# Substitutions in an antibody Fv modelled against a viral PD(D/E)XK endonuclease domain

The starting design was an antibody Fv set against a viral PD(D/E)XK endonuclease domain-containing protein. All structures and binding effects described here were computed, not measured. Residues are numbered sequentially along each chain, not by an antibody convention.

Target: MTTNIIGCIAEYKFAVFAMERGLQVSFPLLNTSPYDCIVESKTGLYKIQIKSVKKTRKNNRVFLRHADGKSYKNKDVDFFAVYFERMNGFFIFRYADVKQSVKLDSKKYLKNFNNFALL

Starting design: VH: QVQLVQSGAEVKKPGSSVKVSCKASGGTLSDYIVGWVRQAPGQGLEWVGSVIPEFDITNYARKFQGRVTITADKSSNIAYMELTSLRFEDTAVYYCARGREEDDDSITSFLAGGLEVWGQGTTVTVSS VL: QSALTQPPSASGSPGQSVTISCTGTYNSDIDKYFVSWYQQHAGKVPKLMIFEDSKRPSGVPDRFSGSKSGNTASLTVSGLQAEDEADYYCSSLIINRITTVFGGGTKLTVL

Here is the predicted structure of the unmutated complex.
């Protein structure tokens, strides 16, 4: 299983979960995009960066950075959507509300878990 | 030791509403999931819905969508379940129950810990 | 809508073991769920026996054990005692939807 396949699966899961909740999802044709998809909701169009945490990973802390460790810019990302495989769901975080990492499966993030209404 | 005490039995006519209360003593409701489960005479357990008072999160069984409202008053330590448009088949014992204290601060432990503390039940009879 | 299927009855002699099954129709690729088991004696309120598929609350004897494989959960009661005679319900929490469903129940008779 390659990293590209794992990332692609997370993107398709996001699209399925978002569409089940009445959101429209668009993916860029080119892989040079600074975000993974655009979500259209009642409030606007939002740039989404998708991350995933495999169920075999024992550390629940996820860094919200590029693969090279650089931070995302506010102009490039409106929300992070982090797939947590052990719960089969997404944590939705507004860019402005989080720093460079989050510890998933923490009770304080219960309002973020599968809360696509944040979009 | 937390205890849940529910309001008394009710006899209601079809088409009316009932509101059952559930008061905790010896502990709180605000930091826990509070579930409502009913049991018709001679029948099994049926989940009605739940509230997570700390986060104002409610979830209802599809069967009850549009007829049930579950609330909690965090300051008084009381949860409520209101069921409207009552039918004969709503005749049941209605239980409130509180989730168990989680082993850690995870969402999994909090949600999947089951319903540990149960109220005595409230009999609701729908009769003409 | 998902349902949980339990056998309507089960029985065993004192000292023996009985396993009660609980089968759902979930798609495990889409839904993630956790099983609890409840014991209810006649005229009494339910008691939590198992949570998170296989964990026991404090005060529940270790002769009660739970397991889950695929869409089937099992409650095993070993060393049967007369007081184990009760109705047993499985429940499933679908964690990614925060919804719960109960099985139809199994009446356990100790012969």
């Amino acid at each position: 299983m390659t990293t590209n396949i794992i990332g692609c699966i997370a993107e398709y899961k996001f699209a399925v979960f978002a569409m089940e909740r009445g959101l429209q999802v668009s993916f860029p044709l080119l892989n040079t995009s600074p975000y993974d998809c655009i979500v259209e909701s009642k409030t606007g169009l939002y740039k989404i960066q998708i991350k995933s945490v495999k169920k075999t990973r024992k550390n629940n802390r996820v860094f919200l950075r590029h693969a090279d460790g650089k931070s995302y810019k506010n102009k490039d990302v409106d929300f992070f959507a982090v797939y947590f495989e052990r719960m089969n769901g997404f944590f939705i975080f507004r860019y402005a509300d989080v720093k460079q990492s989050v510890k998933l499966d923490s009770k304080k993030y219960l309002k973020n878990f599968n809360n696509f209404a944040l979009l | 030791q937390v205890q849940l005490v529910q309001s008394g039995a009710e006899v209601k006519k079809p088409g009316s509403s009932v509101k059952v209360s559930c008061k905790a003593s010896g502990g709180t409701l605000s930091d826990y999931i509070v579930g409502w489960v009913r049991q018709a005479p001679g029948q099994g357990l049926e989940w009605v819905g739940s509230v997570i008072p700390e986060f104002d999160i409610t979830n209802y069984a599809r069967k009850f969508q549009g007829r049930v409202t579950i609330t909690a008053d965090k300051s008084s330590n009381i949860a409520y379940m209101e069921l409207t448009s009552l039918r004969f088949e709503d005749t049941a014992v209605y239980y409130c129950a509180r989730g168990r204290e989680e082993d850690d601060d995870s969402i999994t432990s909090f949600l999947a810990g089951g319903l540990e503390v149960w109220g005595q039940g409230t009999t609701v009879t729908v009769s003409s | 809508q998902s349902a949980l299927t339990q056998p309507p009855s089960a029985s065993g002699s004192p000292g023996q073991s009985v396993t009660i099954s609980c089968t759902g129709t979930y798609n495990s690729d889409i839904d993630k769920y956790f099983v609890s088991w409840y014991q209810q004696h006649a005229g009494k309120v339910p008691k939590l026996m198992i949570f998170e598929d296989s964990k026991r609350p404090s005060g529940v004897p270790d002769r009660f054990s739970g397991s889950k494989s695929g869409n089937t959960a099992s409650l095993t009661v070993s060393g049967l005692q007369a007081e184990d005679e009760a109705d047993y319900y499985c429940s499933s929490l679908i964690i990614n939807r925060i919804t719960t469903v109960f099985g139809g129940g199994t009446k356990l008779t100790v012969l």

The heavy chain sat over the target's Asp105–Lys107 loop and the helix after it. Heavy-chain CDR-H2 packed on target Leu110, while CDR-H3 reached target Met87, Phe91, Asp105, Lys107 and Leu110. Light-chain CDR-L3 met target Met87, Asn88 and Asn114.

1. Changing light-chain asparagine 96 to proline, in CDR-L3, was predicted to give the target a far looser partner. Asn96 had hydrogen-bonded to the backbone of target Asn88 and, through its own backbone, to target Asn114. The mutant had no reliable pose. Proline lacks an amide hydrogen and restricts the backbone, either of which could have disturbed this loop.

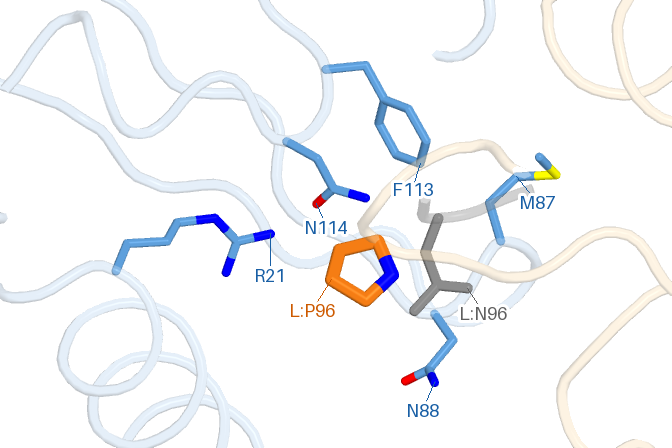
Light-chain asparagine 96 (gray) to proline (orange), near target Met87, Asn88 and Asn114 (blue). In every panel, a dashed line is a polar contact in that particular model; the text goes by what most predictions agree on, which may be fewer bonds.

2. With light-chain aspartate 31 changed to glutamate, in CDR-L1, predicted binding roughly matched the starting design. Asp31 had made no consistent contact, and the longer glutamate only grazed target Lys55, apparently too lightly to matter. The substitution was not kept.

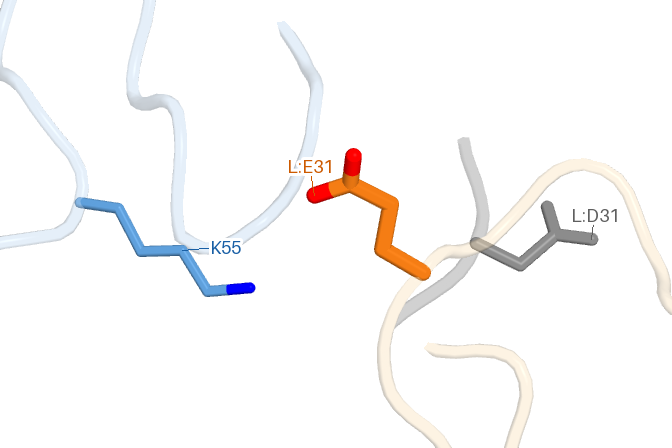
Light-chain aspartate 31 to glutamate, with target Lys55.

3. The next mutant combined heavy-chain threonine 108 to isoleucine, in CDR-H3, with light-chain isoleucine 30 to tyrosine, in CDR-L1, and its predicted affinity rose. Heavy-chain Ile108 gave up threonine's side-chain hydrogen bond to target Asp105, kept the backbone bond, and added packing on target Arg86 and Met87. Light-chain position 30, previously without a steady contact, now packed on target Phe17 and bonded through its backbone to target Asn88, though light-chain Asn96 lost its bond to that residue. Either substitution could have supplied the gain, and both were carried forward.

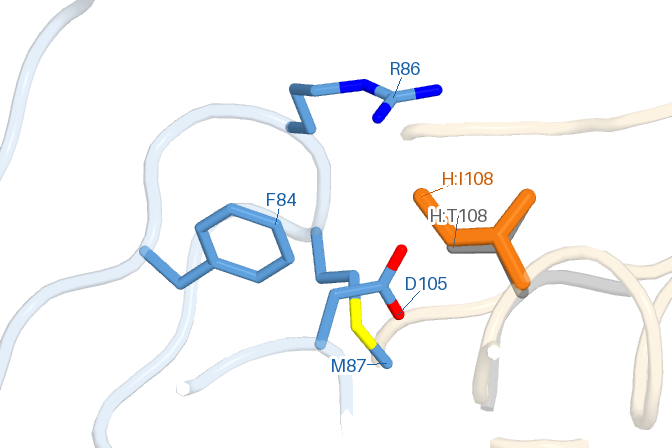
Heavy-chain threonine 108 to isoleucine, with target Phe84, Arg86, Met87 and Asp105.

4. Heavy-chain aspartate 105 to leucine, in CDR-H3, together with light-chain asparagine 96 to methionine, was expected to weaken binding greatly. The aspartate had hydrogen-bonded to target Ser106 and the backbone of target Lys107, whereas leucine made only a backbone-to-backbone bond with Lys107. Heavy-chain Ser106 also lost its bond to target Asp105. Light-chain Met96 still bonded to target Asn114 and added packing on target Phe17. The broken polar network was a plausible cause, but the methionine may have contributed.

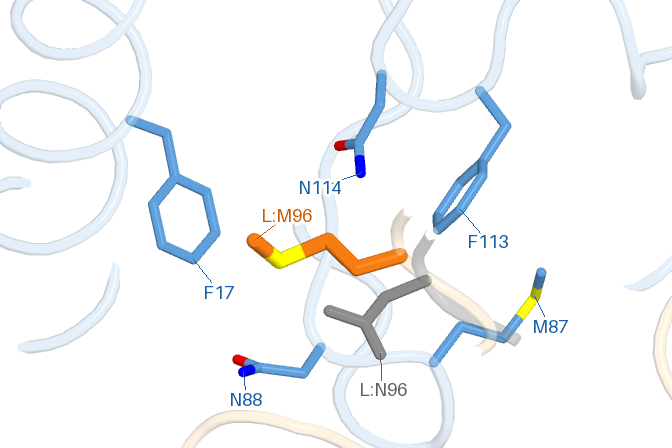
Light-chain asparagine 96 to methionine, with target Phe17, Asn88 and Asn114.

5. Heavy-chain isoleucine 108 to threonine was evaluated with light-chain tyrosine 30 to glycine, and the mutant was predicted to bind about as tightly as the best design so far. Threonine traded packing on target Arg86 and Met87 for its former bond to target Asp105. Glycine lost the contact with target Phe17 but kept the backbone bond to target Asn88. That bond, absent with the original light-chain Ile30, may have mattered more than either large side chain. Neither substitution was kept.

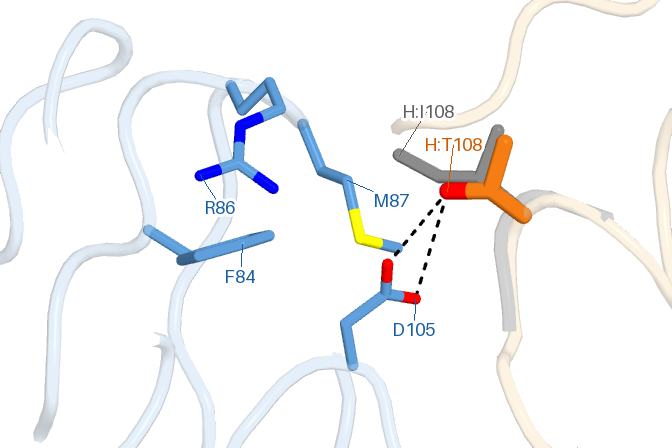
Heavy-chain isoleucine 108 to threonine, with target Arg86, Met87 and Asp105.

6. Changing heavy-chain serine 106 to histidine and heavy-chain isoleucine 108 to tyrosine gave the target a much looser partner in the prediction. Both original CDR-H3 residues had hydrogen-bonded to target Asp105, and the isoleucine had also lain against target Arg86 and Met87. No dependable pose emerged. Two bulky rings may have crowded this region, although their effects could not be separated.

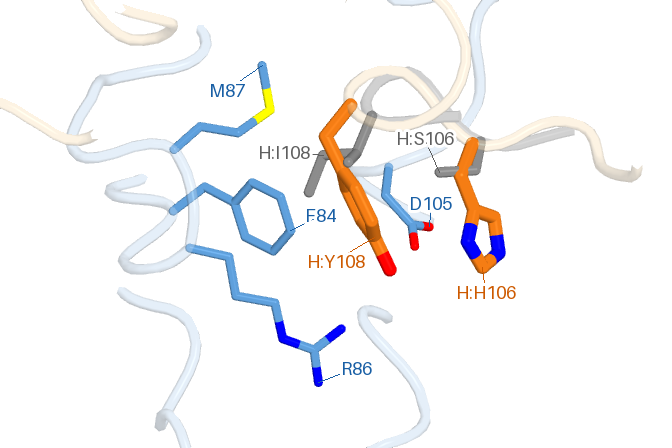
Heavy-chain serine 106 to histidine and isoleucine 108 to tyrosine, with target Arg86, Met87 and Asp105.

7. With light-chain isoleucine 95 changed to glutamate, in CDR-L3, modelled binding fell far short of the best design so far. Ile95 had packed on target Met87, and the mutant could not be placed with confidence. A carboxylate probably pays a high price for shedding water beside a nonpolar methionine.

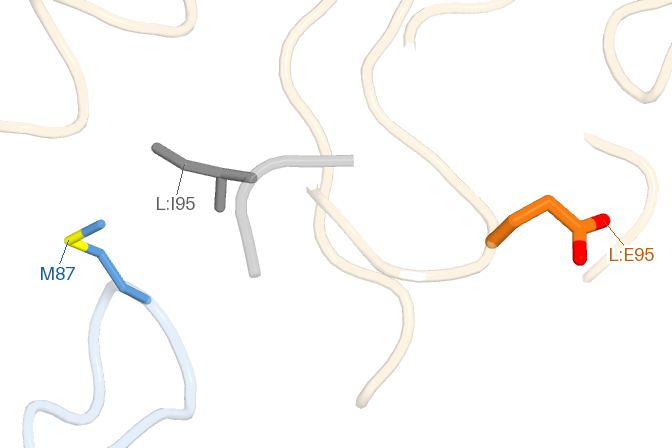
Light-chain isoleucine 95 to glutamate, with target Met87.

8. For heavy-chain glutamate 102 to valine, in CDR-H3, predicted affinity rose above the best design so far. Glu102 had formed a salt bridge with target Lys107, while valine made no lasting contact. Nearby, heavy-chain Asp105 gained packing on target Ser106, and heavy-chain Ile107 on target Asp105. The loop may have settled more closely, an indirect effect that would have outweighed the salt bridge. The valine was carried forward.

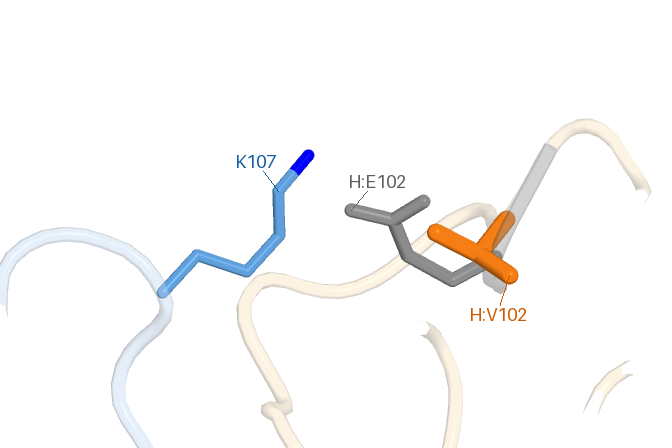
Heavy-chain glutamate 102 to valine, with target Lys107.

9. Light-chain lysine 32 to serine, in CDR-L1, was expected to leave binding essentially unchanged. Lysine had packed on target Met87 and Asn88. Serine still touched Met87 and hydrogen-bonded to the backbone of target Arg86, while light-chain Tyr30 lost contact with target Phe17. Gains and losses seemed to balance, and lysine was retained.

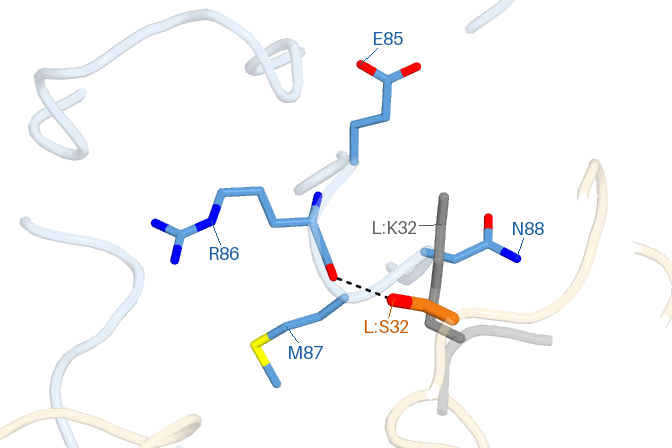
Light-chain lysine 32 to serine, with target Arg86, Met87 and Asn88.

10. Heavy-chain isoleucine 107 to arginine was paired with heavy-chain phenylalanine 110 to aspartate, both in CDR-H3, and the result was computed to be a far looser binder. The isoleucine had nestled among target Met87, Phe91, Leu110 and the Asp105–Lys107 loop, and the phenylalanine had covered target Lys107 and Leu110. The mutant lacked a trustworthy pose. Two charges on this largely nonpolar patch were probably hard to accommodate, though neither could be blamed alone.

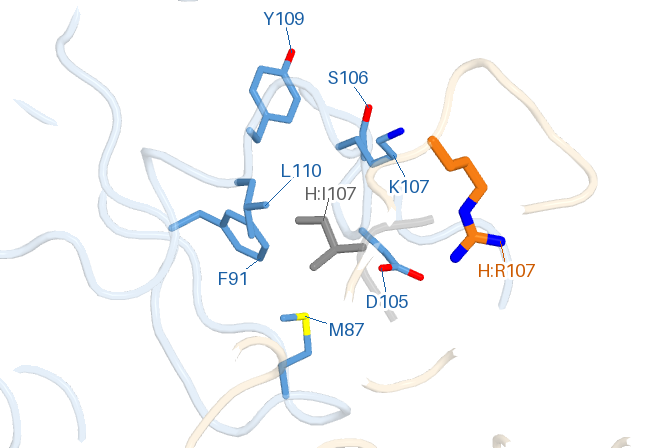
Heavy-chain isoleucine 107 to arginine, with target Met87, Phe91, Asp105 and Leu110.

11. Changing only heavy-chain phenylalanine 110 to isoleucine was predicted to give the target a looser partner. Isoleucine still packed on target Lys107 but no longer reached target Leu110, and heavy-chain Asp105 lost a bond to the Lys107 backbone. A new salt bridge from heavy-chain Asp31 to that lysine did not compensate. Hydrophobicity alone seemed insufficient without the ring's reach.

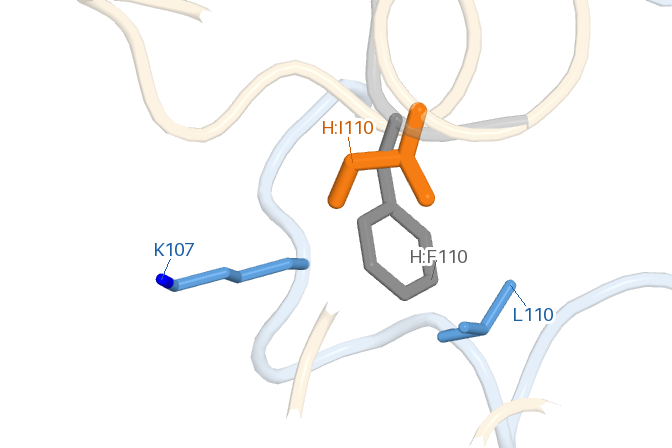
Heavy-chain phenylalanine 110 to isoleucine, with target Lys107 and Leu110.

12. With heavy-chain phenylalanine 110 changed to glutamate, the mutant was modelled to underperform the best design so far. Glutamate packed on target Lys107 and formed a salt bridge with it, but missed target Leu110. Heavy-chain Phe55 lost its packing on target Leu110 and Lys111, and heavy-chain Asp105 again lost a bond to the Lys107 backbone. Covering the leucine appeared more valuable than pairing with the lysine.

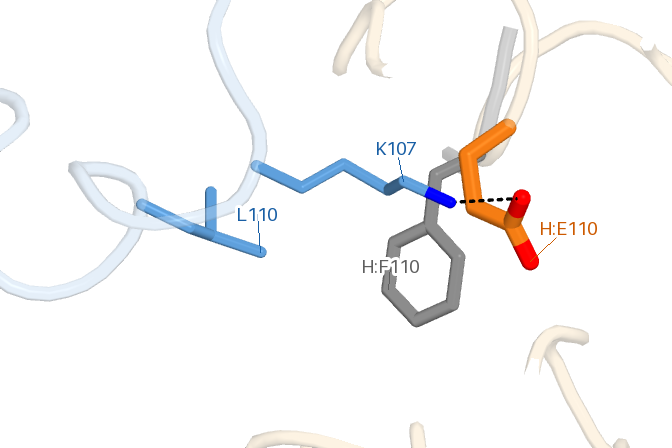
Heavy-chain phenylalanine 110 to glutamate, with target Lys107 and Leu110.

13. For heavy-chain isoleucine 108 to lysine combined with heavy-chain phenylalanine 110 to aspartate, predicted affinity sank sharply. The isoleucine had rested on target Phe84, Arg86, Met87 and Asp105, and the phenylalanine on target Lys107 and Leu110. No convincing pose was found. Lost nonpolar packing, perhaps with repulsion between the new lysine and target Arg86, could explain this, but the individual effects were unresolved.

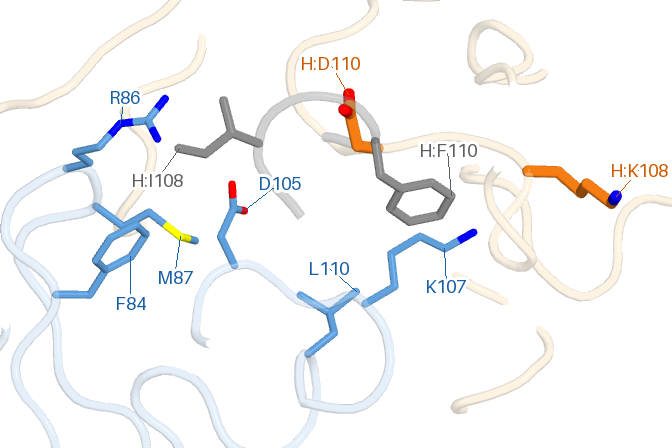
Heavy-chain isoleucine 108 to lysine and phenylalanine 110 to aspartate, with target Arg86, Met87, Lys107 and Leu110.

14. Light-chain tyrosine 30 to glutamate was expected to leave binding about as it was. Tyrosine's packing on target Phe17 and hydrogen bond to target Glu20 disappeared, but the backbone bond to target Asn88 survived. As with glycine, the backbone seemed to count for more than the side chain. Tyrosine was retained.

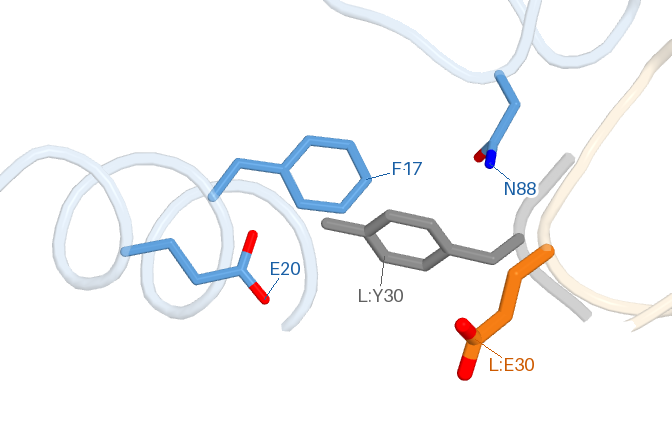
Light-chain tyrosine 30 to glutamate, with target Phe17, Glu20 and Asn88.

15. Light-chain asparagine 96 to phenylalanine yielded a binder predicted to be looser than the best design so far. Like methionine, phenylalanine kept the backbone bond to target Asn114 and added packing on target Phe17. The contacts did not explain the decline.

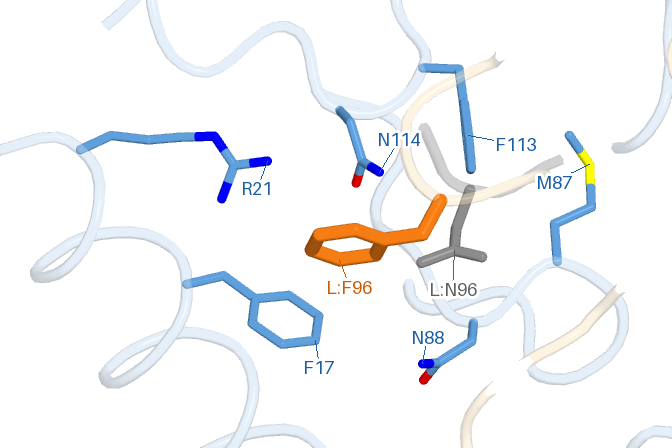
Light-chain asparagine 96 to phenylalanine, with target Phe17, Asn88 and Asn114.

The best design overall was mutant 8, carrying heavy-chain Val102 and Ile108 and light-chain Tyr30. It was predicted to bind far better than the starting design, with moderate confidence in its modelled interface.

Final design: VH: QVQLVQSGAEVKKPGSSVKVSCKASGGTLSDYIVGWVRQAPGQGLEWVGSVIPEFDITNYARKFQGRVTITADKSSNIAYMELTSLRFEDTAVYYCARGREVDDDSIISFLAGGLEVWGQGTTVTVSS VL: QSALTQPPSASGSPGQSVTISCTGTYNSDYDKYFVSWYQQHAGKVPKLMIFEDSKRPSGVPDRFSGSKSGNTASLTVSGLQAEDEADYYCSSLIINRITTVFGGGTKLTVL

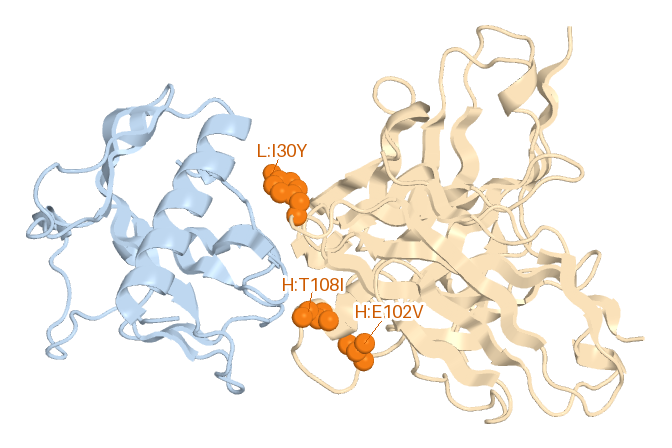
The final complex, with the target pale blue, the binder pale orange and the substituted side chains as orange spheres.

The predictions favored nonpolar cover for target Met87, Phe91 and Leu110, supplied by isoleucines at heavy-chain 107 and light-chain 95 and phenylalanine at heavy-chain 110, with CDR-H2 packing alongside. Next to this patch, the favored designs kept heavy-chain Asp105 and Ser106, small polar residues bonded to the target's Asp105–Lys107 loop, and a compact isoleucine or threonine at heavy-chain 108. Valine was preferred to glutamate at heavy-chain 102, and asparagine to every replacement tried at light-chain 96. Light-chain 30 accepted varied side chains that preserved its backbone bond to target Asn88. The predictions argued against charges on the nonpolar patch, paired bulky rings at heavy-chain 106 and 108, and trading packing for a salt bridge to target Lys107.